Designing a nanobody against an Hpt domain protein

A tryptophan sits among glutamates and greasy side chains on the helices of our target, an Hpt domain-containing protein from Poseidonocella sedimentorum. The binder aimed at this patch is a nanobody. Every structure and binding outcome here is computed, not measured.

Target sequence: MGKVSELRRTECAGLEAAPLEILTRVLDPYQAEEVLCNALEELAVRLGHLERICAARDEAGIRMAASGVSKVAGRLGMIRLVQVAGDLQQSLSNDDQVARAAIEARLMRLGEASLMAFWERQEYGC

Starting nanobody: EVQLVESGGGLVQAGGSLRLSCVASGIFSPGLSMAWYRQPPGNERDWVATIRFRRIKYADSVKGRFTVSRDNAKNTLYLQMNSLEPEDTATYYCWDVVFKIWGQGTLVTVSS

Folding the sequences together gives this model.
């Protein structure tokens, strides 16, 4: 059973530079931006869906939705988000609702931070 | 849940300018794909402009007069309207393309 770790208010979960760099080696910059923007928008939709499913306490739905978040996050190089989404999936095998709720909260905060980090990199050149 | 709130509408004389704001709230709103629409009195909503990331497209009727911009730190979309004409009178709405959410609208009235 996973134990909730305390997250800092501003968690740095930003995009790895490698995904954009890799895409620009194969695609022109416009195509690379479209691929990343589409993936980021998909992640946002999946995170919103997962939040609703968690509130409804639909365990089968949580497993499927967390898996979807993990796959998109993996394509974006968001390693920490992949790990927490995996932790949520594993928590469904336990009978510890407090631990599950804490992992859910961490996932939502990390998801938000990951989406914001995309904008920070594009505006500030990280 | 994503919510959009427009502001900045009002009464302005022809030739004047207004700047509309659309503030997005919600933890998963990246604001990458958004649009402005307007609904003239007694008519259907008409597309005004779309922004995707940093690419902007405008309806022919507003090109050169309207400018879209975005402040990502404030999660706010702007519509700068210059050289306003009475035909620009409408309720203006912002639209989040991904979440398919409308704002409440802000009324712009352009008098002769």
């Amino acid at each position: 059973m996973g134990k909730v770790s305390e997250l800092r208010r501003t968690e740095c979960a930003g995009l790895e530079a490698a995904p954009l760099e890799i895409l620009t080696r194969v695609l022109d910059p416009y195509q690379a931006e479209e691929v990343l923007c589409n993936a980021l928008e998909e992640l946002a939709v999946r995170l919103g869906h997962l939040e609703r499913i968690c509130a409804a306490r639909d365990e089968a739905g949580i497993r499927m939705a967390a898996s979807g978040v993990s796959k998109v996050a993996g394509r974006l190089g968001m390693i920490r988000l992949v790990q927490v989404a995996g932790d949520l999936q594993q928590s469904l095998s336990n009978d510890d609702q407090v631990a599950r709720a804490a992992i859910e909260a961490r996932l939502m905060r990390l998801g938000e931070a990951s989406l914001m980090a995309f904008w920070e990199r594009q505006e500030y050149g990280c | 849940e994503v919510q959009l709130v427009e502001s900045g509408g009002g009464l302005v004389q022809a030739g004047g300018s207004l700047r509309l704001s659309c503030v997005a709230s919600g933890i998963f709103s990246p604001g990458l794909s958004m649009a402005w629409y307007r609904q003239p009195p007694g008519n259907e909503r008409d597309w005004v402009a779309t922004i995707r990331f940093r690419r902007i497209k405008y309806a022919d009727s507003v090109k050169g007069r309207f400018t879209v911009s975005r402040d990502n730190a404030k999660n706010t979309l702007y519509l700068q309207m210059n050289s306003l004409e009475p035909e620009d009178t409408a309720t203006y709405y912002c639209w989040d393309v991904v979440f398919k959410i409308w704002g409440q609208g802000t009324l712009v009235t352009v008098s002769s």

Numbering runs sequentially along each chain rather than by an antibody scheme. Each mutant is compared with the parent sequence, the best design so far. Substituted residues belong to the nanobody, and the residues they touch belong to the target.

In CDR1, Ile27 rests on Glu112, and Leu32 on Cys37, Leu40, Glu41 and Trp119. In CDR2, Arg55 touches Tyr30 and forms salt bridges with Glu33 and Glu34. Are I27T, L32F and R55P bad news for binding?

Result: Yes, predicted binding falls. The pose shifts, Thr27 only grazes Glu51, and Phe32 misses Cys37. Proline cannot make salt bridges, a plausible part of the cost.

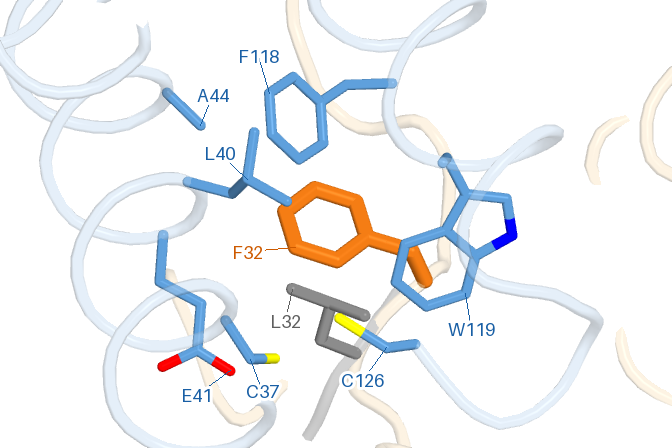
L32F near the target's Leu40, Glu41 and Trp119, with the old side chain gray, the new one orange and target residues blue. The close-ups each come from a single predicted structure, whose polar contacts are dashed; the text goes by what most predictions agree on, which may be fewer bonds.

Ser33 in CDR1 hydrogen-bonds to Glu41, Phe53 in CDR2 lies against Glu33, Cys37, Trp119 and Gln122, and Phe99 in CDR3 touches Ala44. Which binds more tightly, the parent sequence or a mutant with S33G, F53N and F99R?

Result: The parent is predicted to, by far. The mutant has no reliable pose. Losing two aromatic rings and a hydroxyl together may be too much.

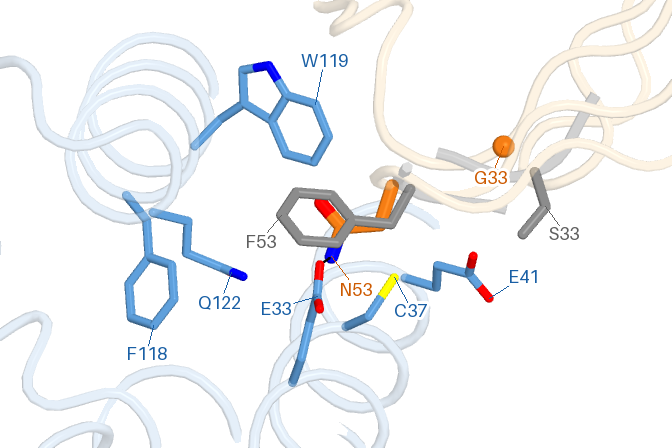
F53N and S33G near the target's Cys37, Glu41 and Trp119.

In CDR2, Arg52 pairs with Glu34 and Glu41 and hydrogen-bonds to Asn38, while Arg54 pairs with Glu33. Do R52Y and R54K raise, lower or preserve binding?

Result: They lower it sharply in the prediction, leaving no dependable pose. Lysine keeps its charge, so the neutral tyrosine is the likelier culprit.

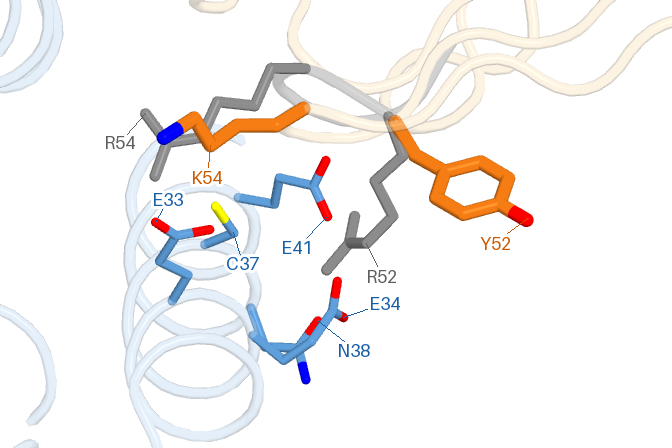
R52Y and R54K laid onto the parent's pose, near the target's Glu33, Glu34 and Glu41.

Gly31 in CDR1 just brushes Trp119. Do G31R, S33E and F53R, which also replace Ser33 at Glu41 and Phe53 at Trp119, undermine what the parent does well?

Result: Yes, predicted binding suffers badly, and the pose is uncertain. The new glutamate may repel Glu41, though the other substitutions could also matter.

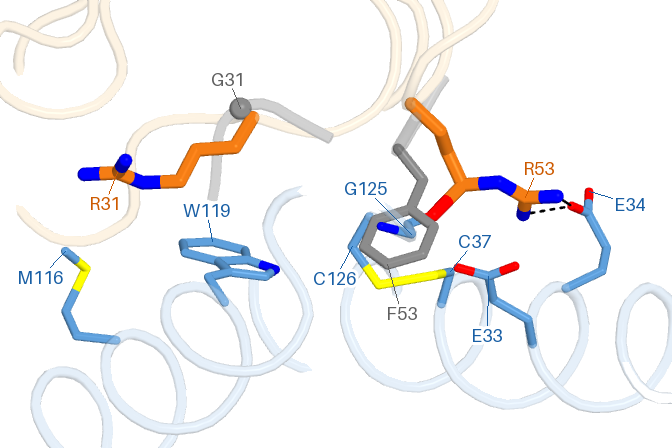
F53R and G31R near the target's Glu33, Cys37 and Trp119.

Val98 in CDR3 leans on Glu41, and Arg55 holds Glu33 and Glu34. Do R55F and V98N spell trouble?

Result: Yes, the mutant is predicted to be far worse, with no convincing pose. Phenylalanine cannot replace the salt bridges, which may contribute.

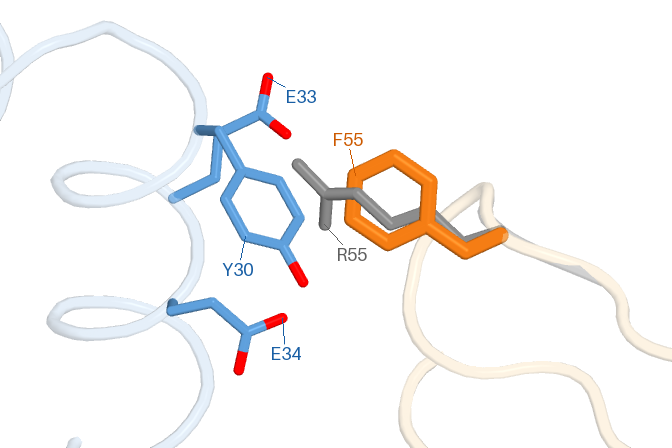
R55F laid onto the parent's pose, near the target's Tyr30, Glu33 and Glu34.

I27T and L32S put hydroxyls in place of the hydrocarbon touching Glu112 and the patch around Leu40. Does the mutant or the parent bind better?

Result: The prediction favors the parent. Thr27 moves to Glu51. Ser32 hydrogen-bonds to Glu41 and keeps Trp119 but loses Cys37 and Leu40, so the new bond may not repay the lost packing.

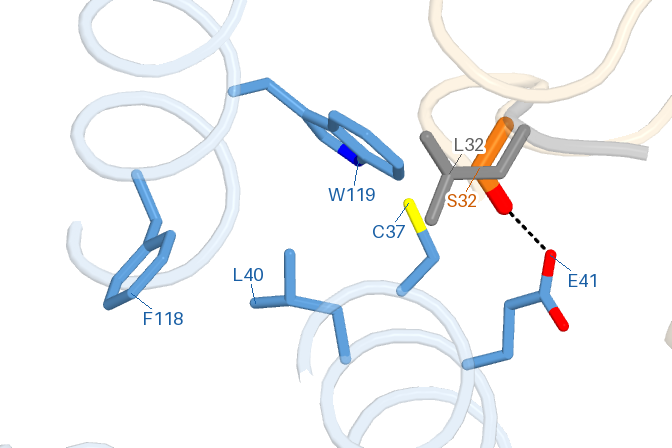
L32S near the target's Cys37, Leu40, Glu41 and Trp119.

Phe28 in CDR1 nestles among Leu47, Gly48, Glu51, Met108, Glu112 and Leu115, while Arg54 pairs with Glu33. Which way do F28K and R54Q move binding?

Result: Down, as modelled. The pose shifts, Lys28 touches only Glu112, and Gln54 settles on Trp119 without a salt bridge. Despite its glutamates, the pocket around position 28 seems to prefer a ring.

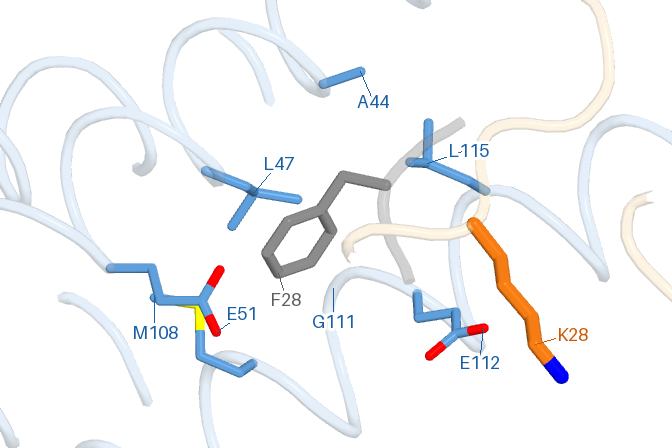
F28K near the target's Leu47, Met108, Glu112 and Leu115.

L32H alters the contact with Leu40 and Trp119, while R52Y and R54Y replace arginines paired with Glu33, Glu34 and Glu41. Do they erode the parent's hold?

Result: Yes, the predicted loss is large, and no trustworthy pose emerges. Removing two positive charges beside these acids is a likely cause.

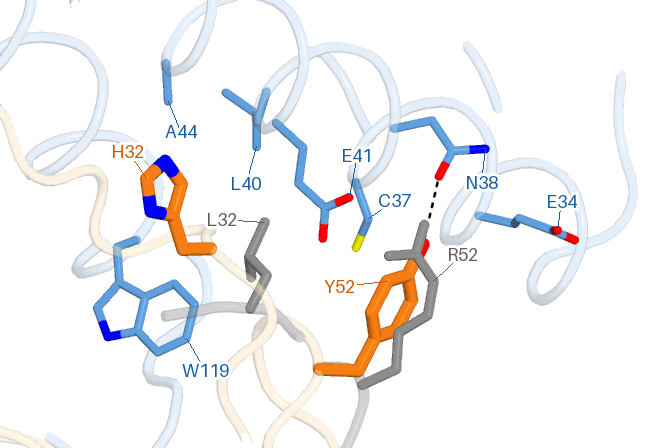
R52Y and L32H near the target's Glu34, Leu40, Glu41 and Trp119.

I27V and L32F keep both positions hydrophobic, one by Glu112 and the other by Cys37, Leu40, Glu41 and Trp119. Is that bad for binding?

Result: Yes, computed binding drops. Val27 hardly reaches Glu51, and Phe32 lies on Leu115 and Trp119. Shape appears to matter as well as greasiness.

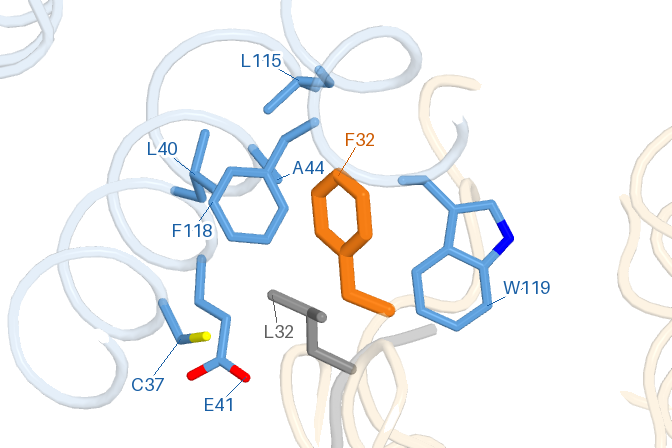
L32F near the target's Leu40, Leu115 and Trp119.

Phe28 occupies the pocket by Leu47 and Leu115, while Ser33 and Val98 both touch Glu41. Which binds more tightly, the parent or a mutant with F28W, S33R and V98I?

Result: The mutant, by a wide predicted margin, so it becomes the parent. Trp28 keeps the old contacts, adds Ala44 and hydrogen-bonds to the Met108 backbone. Arg33 forms a salt bridge with Glu41, which Ile98 still touches. A fuller pocket and a new charge pair could both help.

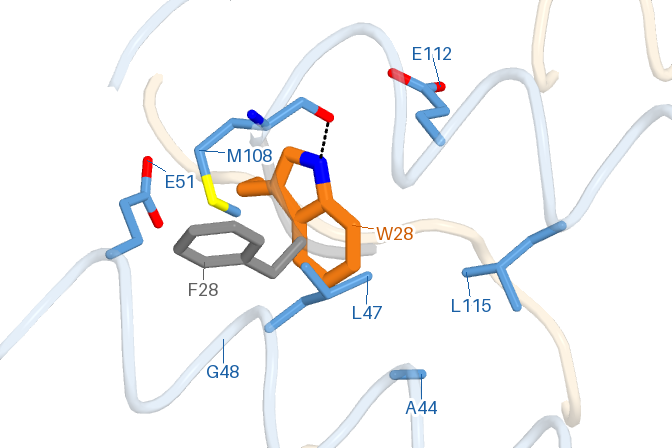
F28W near the target's Ala44, Leu47, Met108 and Leu115, with the old binder laid onto the new pose.

W28F and I98V reverse the changes in the pocket and at Glu41, and F53G removes the ring on Glu33, Cys37 and Trp119. Does binding rise, fall or hold?

Result: It falls steeply in the prediction. Phe28 lacks the hydrogen bond, Val98 still touches Glu41, and Gly53 makes no lasting contact. Reduced packing is a likely explanation.

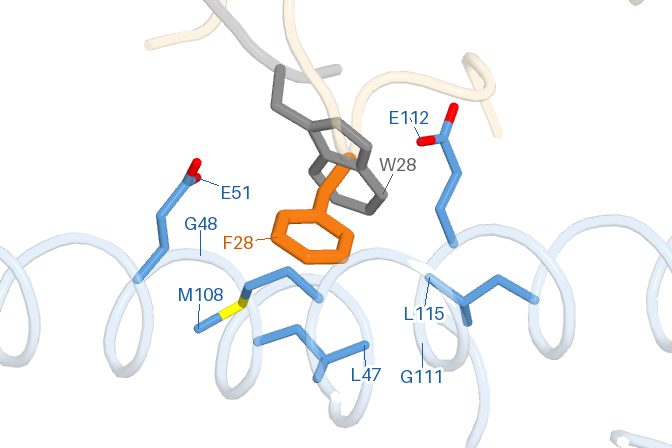
W28F near the target's Leu47, Met108 and Leu115, with the old binder laid onto the new pose.

Gly31 has no stable contact, and Ile98 rests on Glu41. Do G31F and I98L undermine the parent?

Result: No, they build on it, with better predicted binding, and both carry forward. Phe31 finds no steady partner, Leu98 stays on Glu41, and the nanobody's Trp28 switches its hydrogen bond to Glu112. These contacts do not clearly explain the gain.

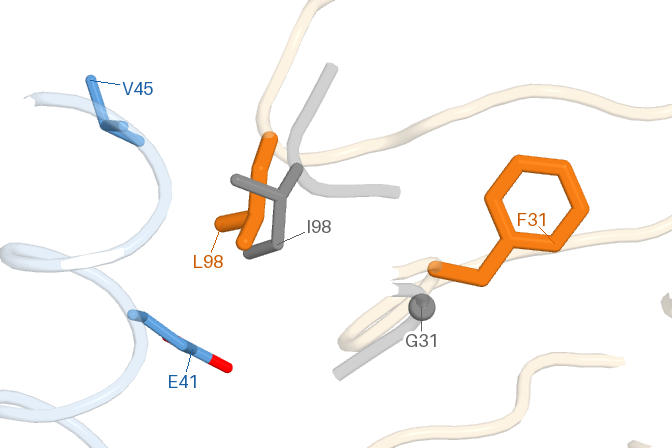
I98L and G31F, with the target's Glu41 and Val45.

Trp28 sits in its pocket, Leu98 on Glu41, and Phe53 now on Cys37, Leu40, Glu41, Trp119 and Cys126. Are W28F, F53M and L98T bad news?

Result: Yes, predicted binding is far weaker. Phe28 loses Ala44, Leu115 and the hydrogen bond, while Met53 and Thr98 keep much of the old contact. That points toward Trp28 without isolating it.

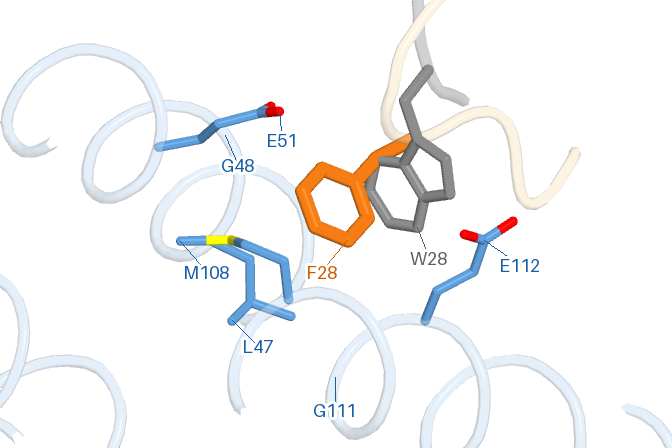
W28F near the target's Leu47, Met108 and Glu112, with the old binder laid onto the new pose.

Pro30 in CDR1 touches Ala44 and Leu115, Phe53 spans Cys37 to Trp119, and Phe99 covers Ala44, Val45 and Gly48. Does the parent or a mutant with P30K, F53W and F99R bind better?

Result: The prediction favors the mutant, which becomes the parent. In a shifted pose, Lys30 pairs with Glu112 and touches Met116, Trp53 lies on Met116, Trp119 and Glu123, and Arg99 keeps Val45. Added positive charge and a broader ring plausibly suit this acidic, partly greasy surface.

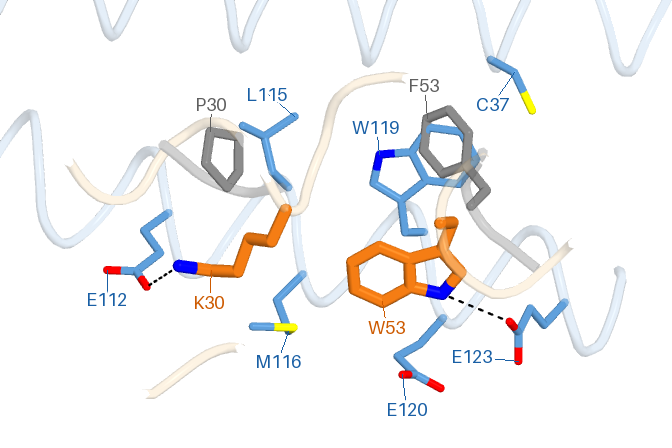
F53W and P30K near the target's Glu112, Met116, Trp119 and Glu123.

Arg33 pairs with Glu41, and Trp53 covers Met116, Trp119 and Glu123. Do R33S and W53M raise, lower or preserve binding?

Result: They lower it, as computed. Ser33 offers Glu41 only hydrogen bonds, Met53 moves toward Cys37 and Leu40, and the nanobody's Arg54 loses a salt bridge to Glu120. Weaker charge pairing may be responsible.

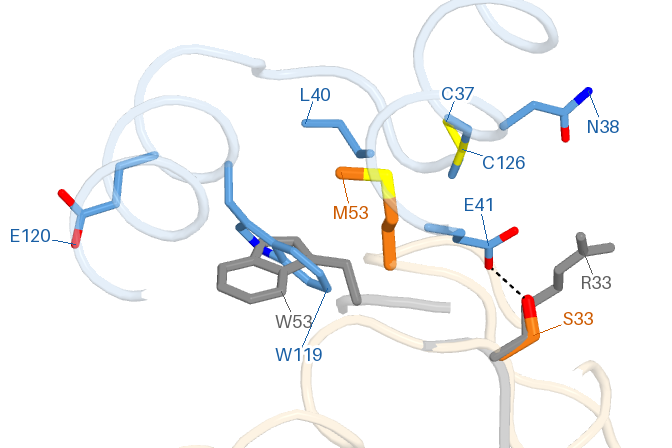
W53M and R33S near the target's Cys37, Glu41 and Trp119.

Arg52 engages Glu34, Asn38 and Glu41, Leu98 touches Glu41, and Arg99 touches Val45. Do R52Y, L98N and R99L weaken that arrangement?

Result: Yes, predicted binding declines. Asn98 hydrogen-bonds to Glu41 and Leu99 keeps Val45, but Tyr52 trades its predecessor's polar contacts for Cys37 and Cys126, probably the main loss.

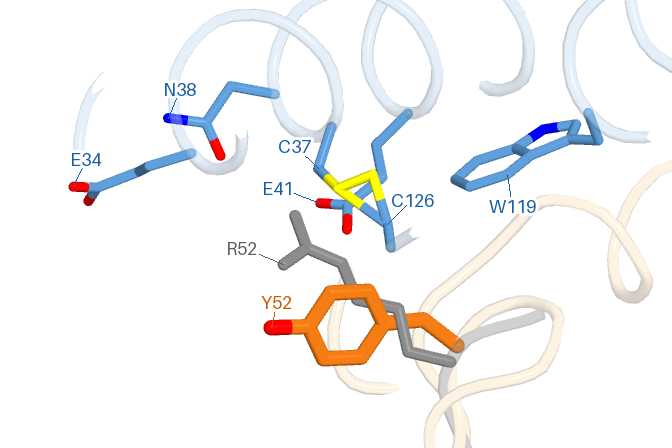
R52Y near the target's Glu34, Cys37, Glu41 and Cys126.

Ile27 rests on Glu112, and Arg54 now pairs with Glu120 and Glu123. Are I27F and R54Y bad news?

Result: Yes, the mutant is predicted to bind less well. Phe27 moves to Glu51 and Tyr54 has no stable partner. The nanobody's Arg55 picks up Glu123, apparently without making up the difference.

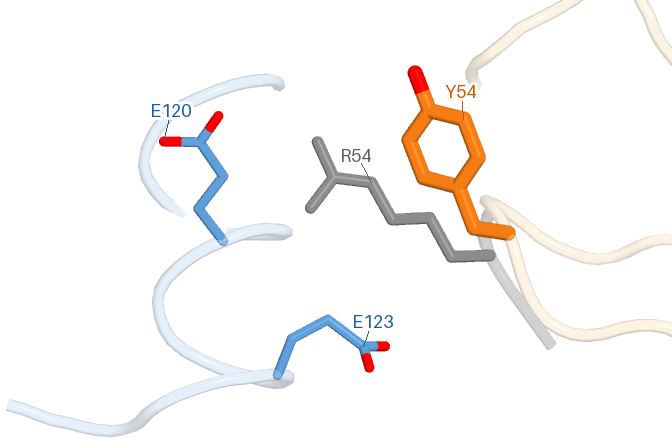
R54Y near the target's Glu120 and Glu123.

The best design therefore carries F28W, P30K, G31F, S33R, F53W, V98L and F99R. It is predicted to bind far better than the start, with a confidently modelled interface.

Final nanobody: EVQLVESGGGLVQAGGSLRLSCVASGIWSKFLRMAWYRQPPGNERDWVATIRWRRIKYADSVKGRFTVSRDNAKNTLYLQMNSLEPEDTATYYCWDVLRKIWGQGTLVTVSS

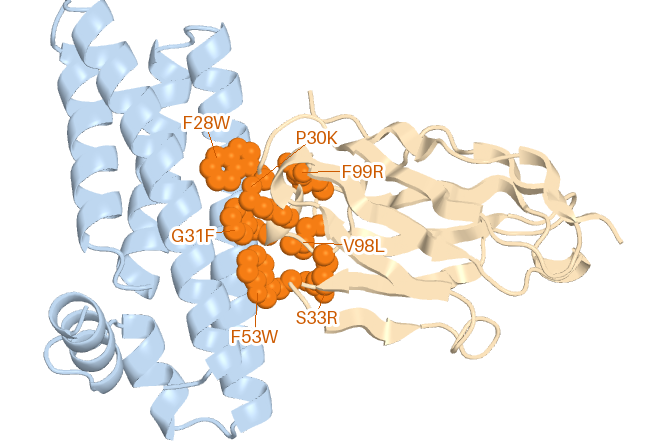
The final complex, with the target pale blue, the nanobody pale orange and side chains that differ from the start as orange spheres.

The predictions favor an aromatic core surrounded by positive charge, although substitutions came in groups and individual credit is inferred. On the nanobody, Trp28 fills the pocket by the target's Leu47, Met108 and Leu115 and finally hydrogen-bonds to Glu51. Phe31 and Trp53 both end up on the target's Met116 and Trp119. Aliphatic side chains suit positions 27, 32 and 98.

Around this core, the target's glutamates call for basic partners: Lys30 for Glu112, Arg33 for Glu41, Arg52 for Glu34 and Glu41, Arg54 for Glu120 and Glu123, and Arg55 for Glu33. The predictions argue against neutralizing those arginines, placing an acid beside the target's Glu41, shrinking the rings at 28 and 53, or replacing Ile27 and Leu32.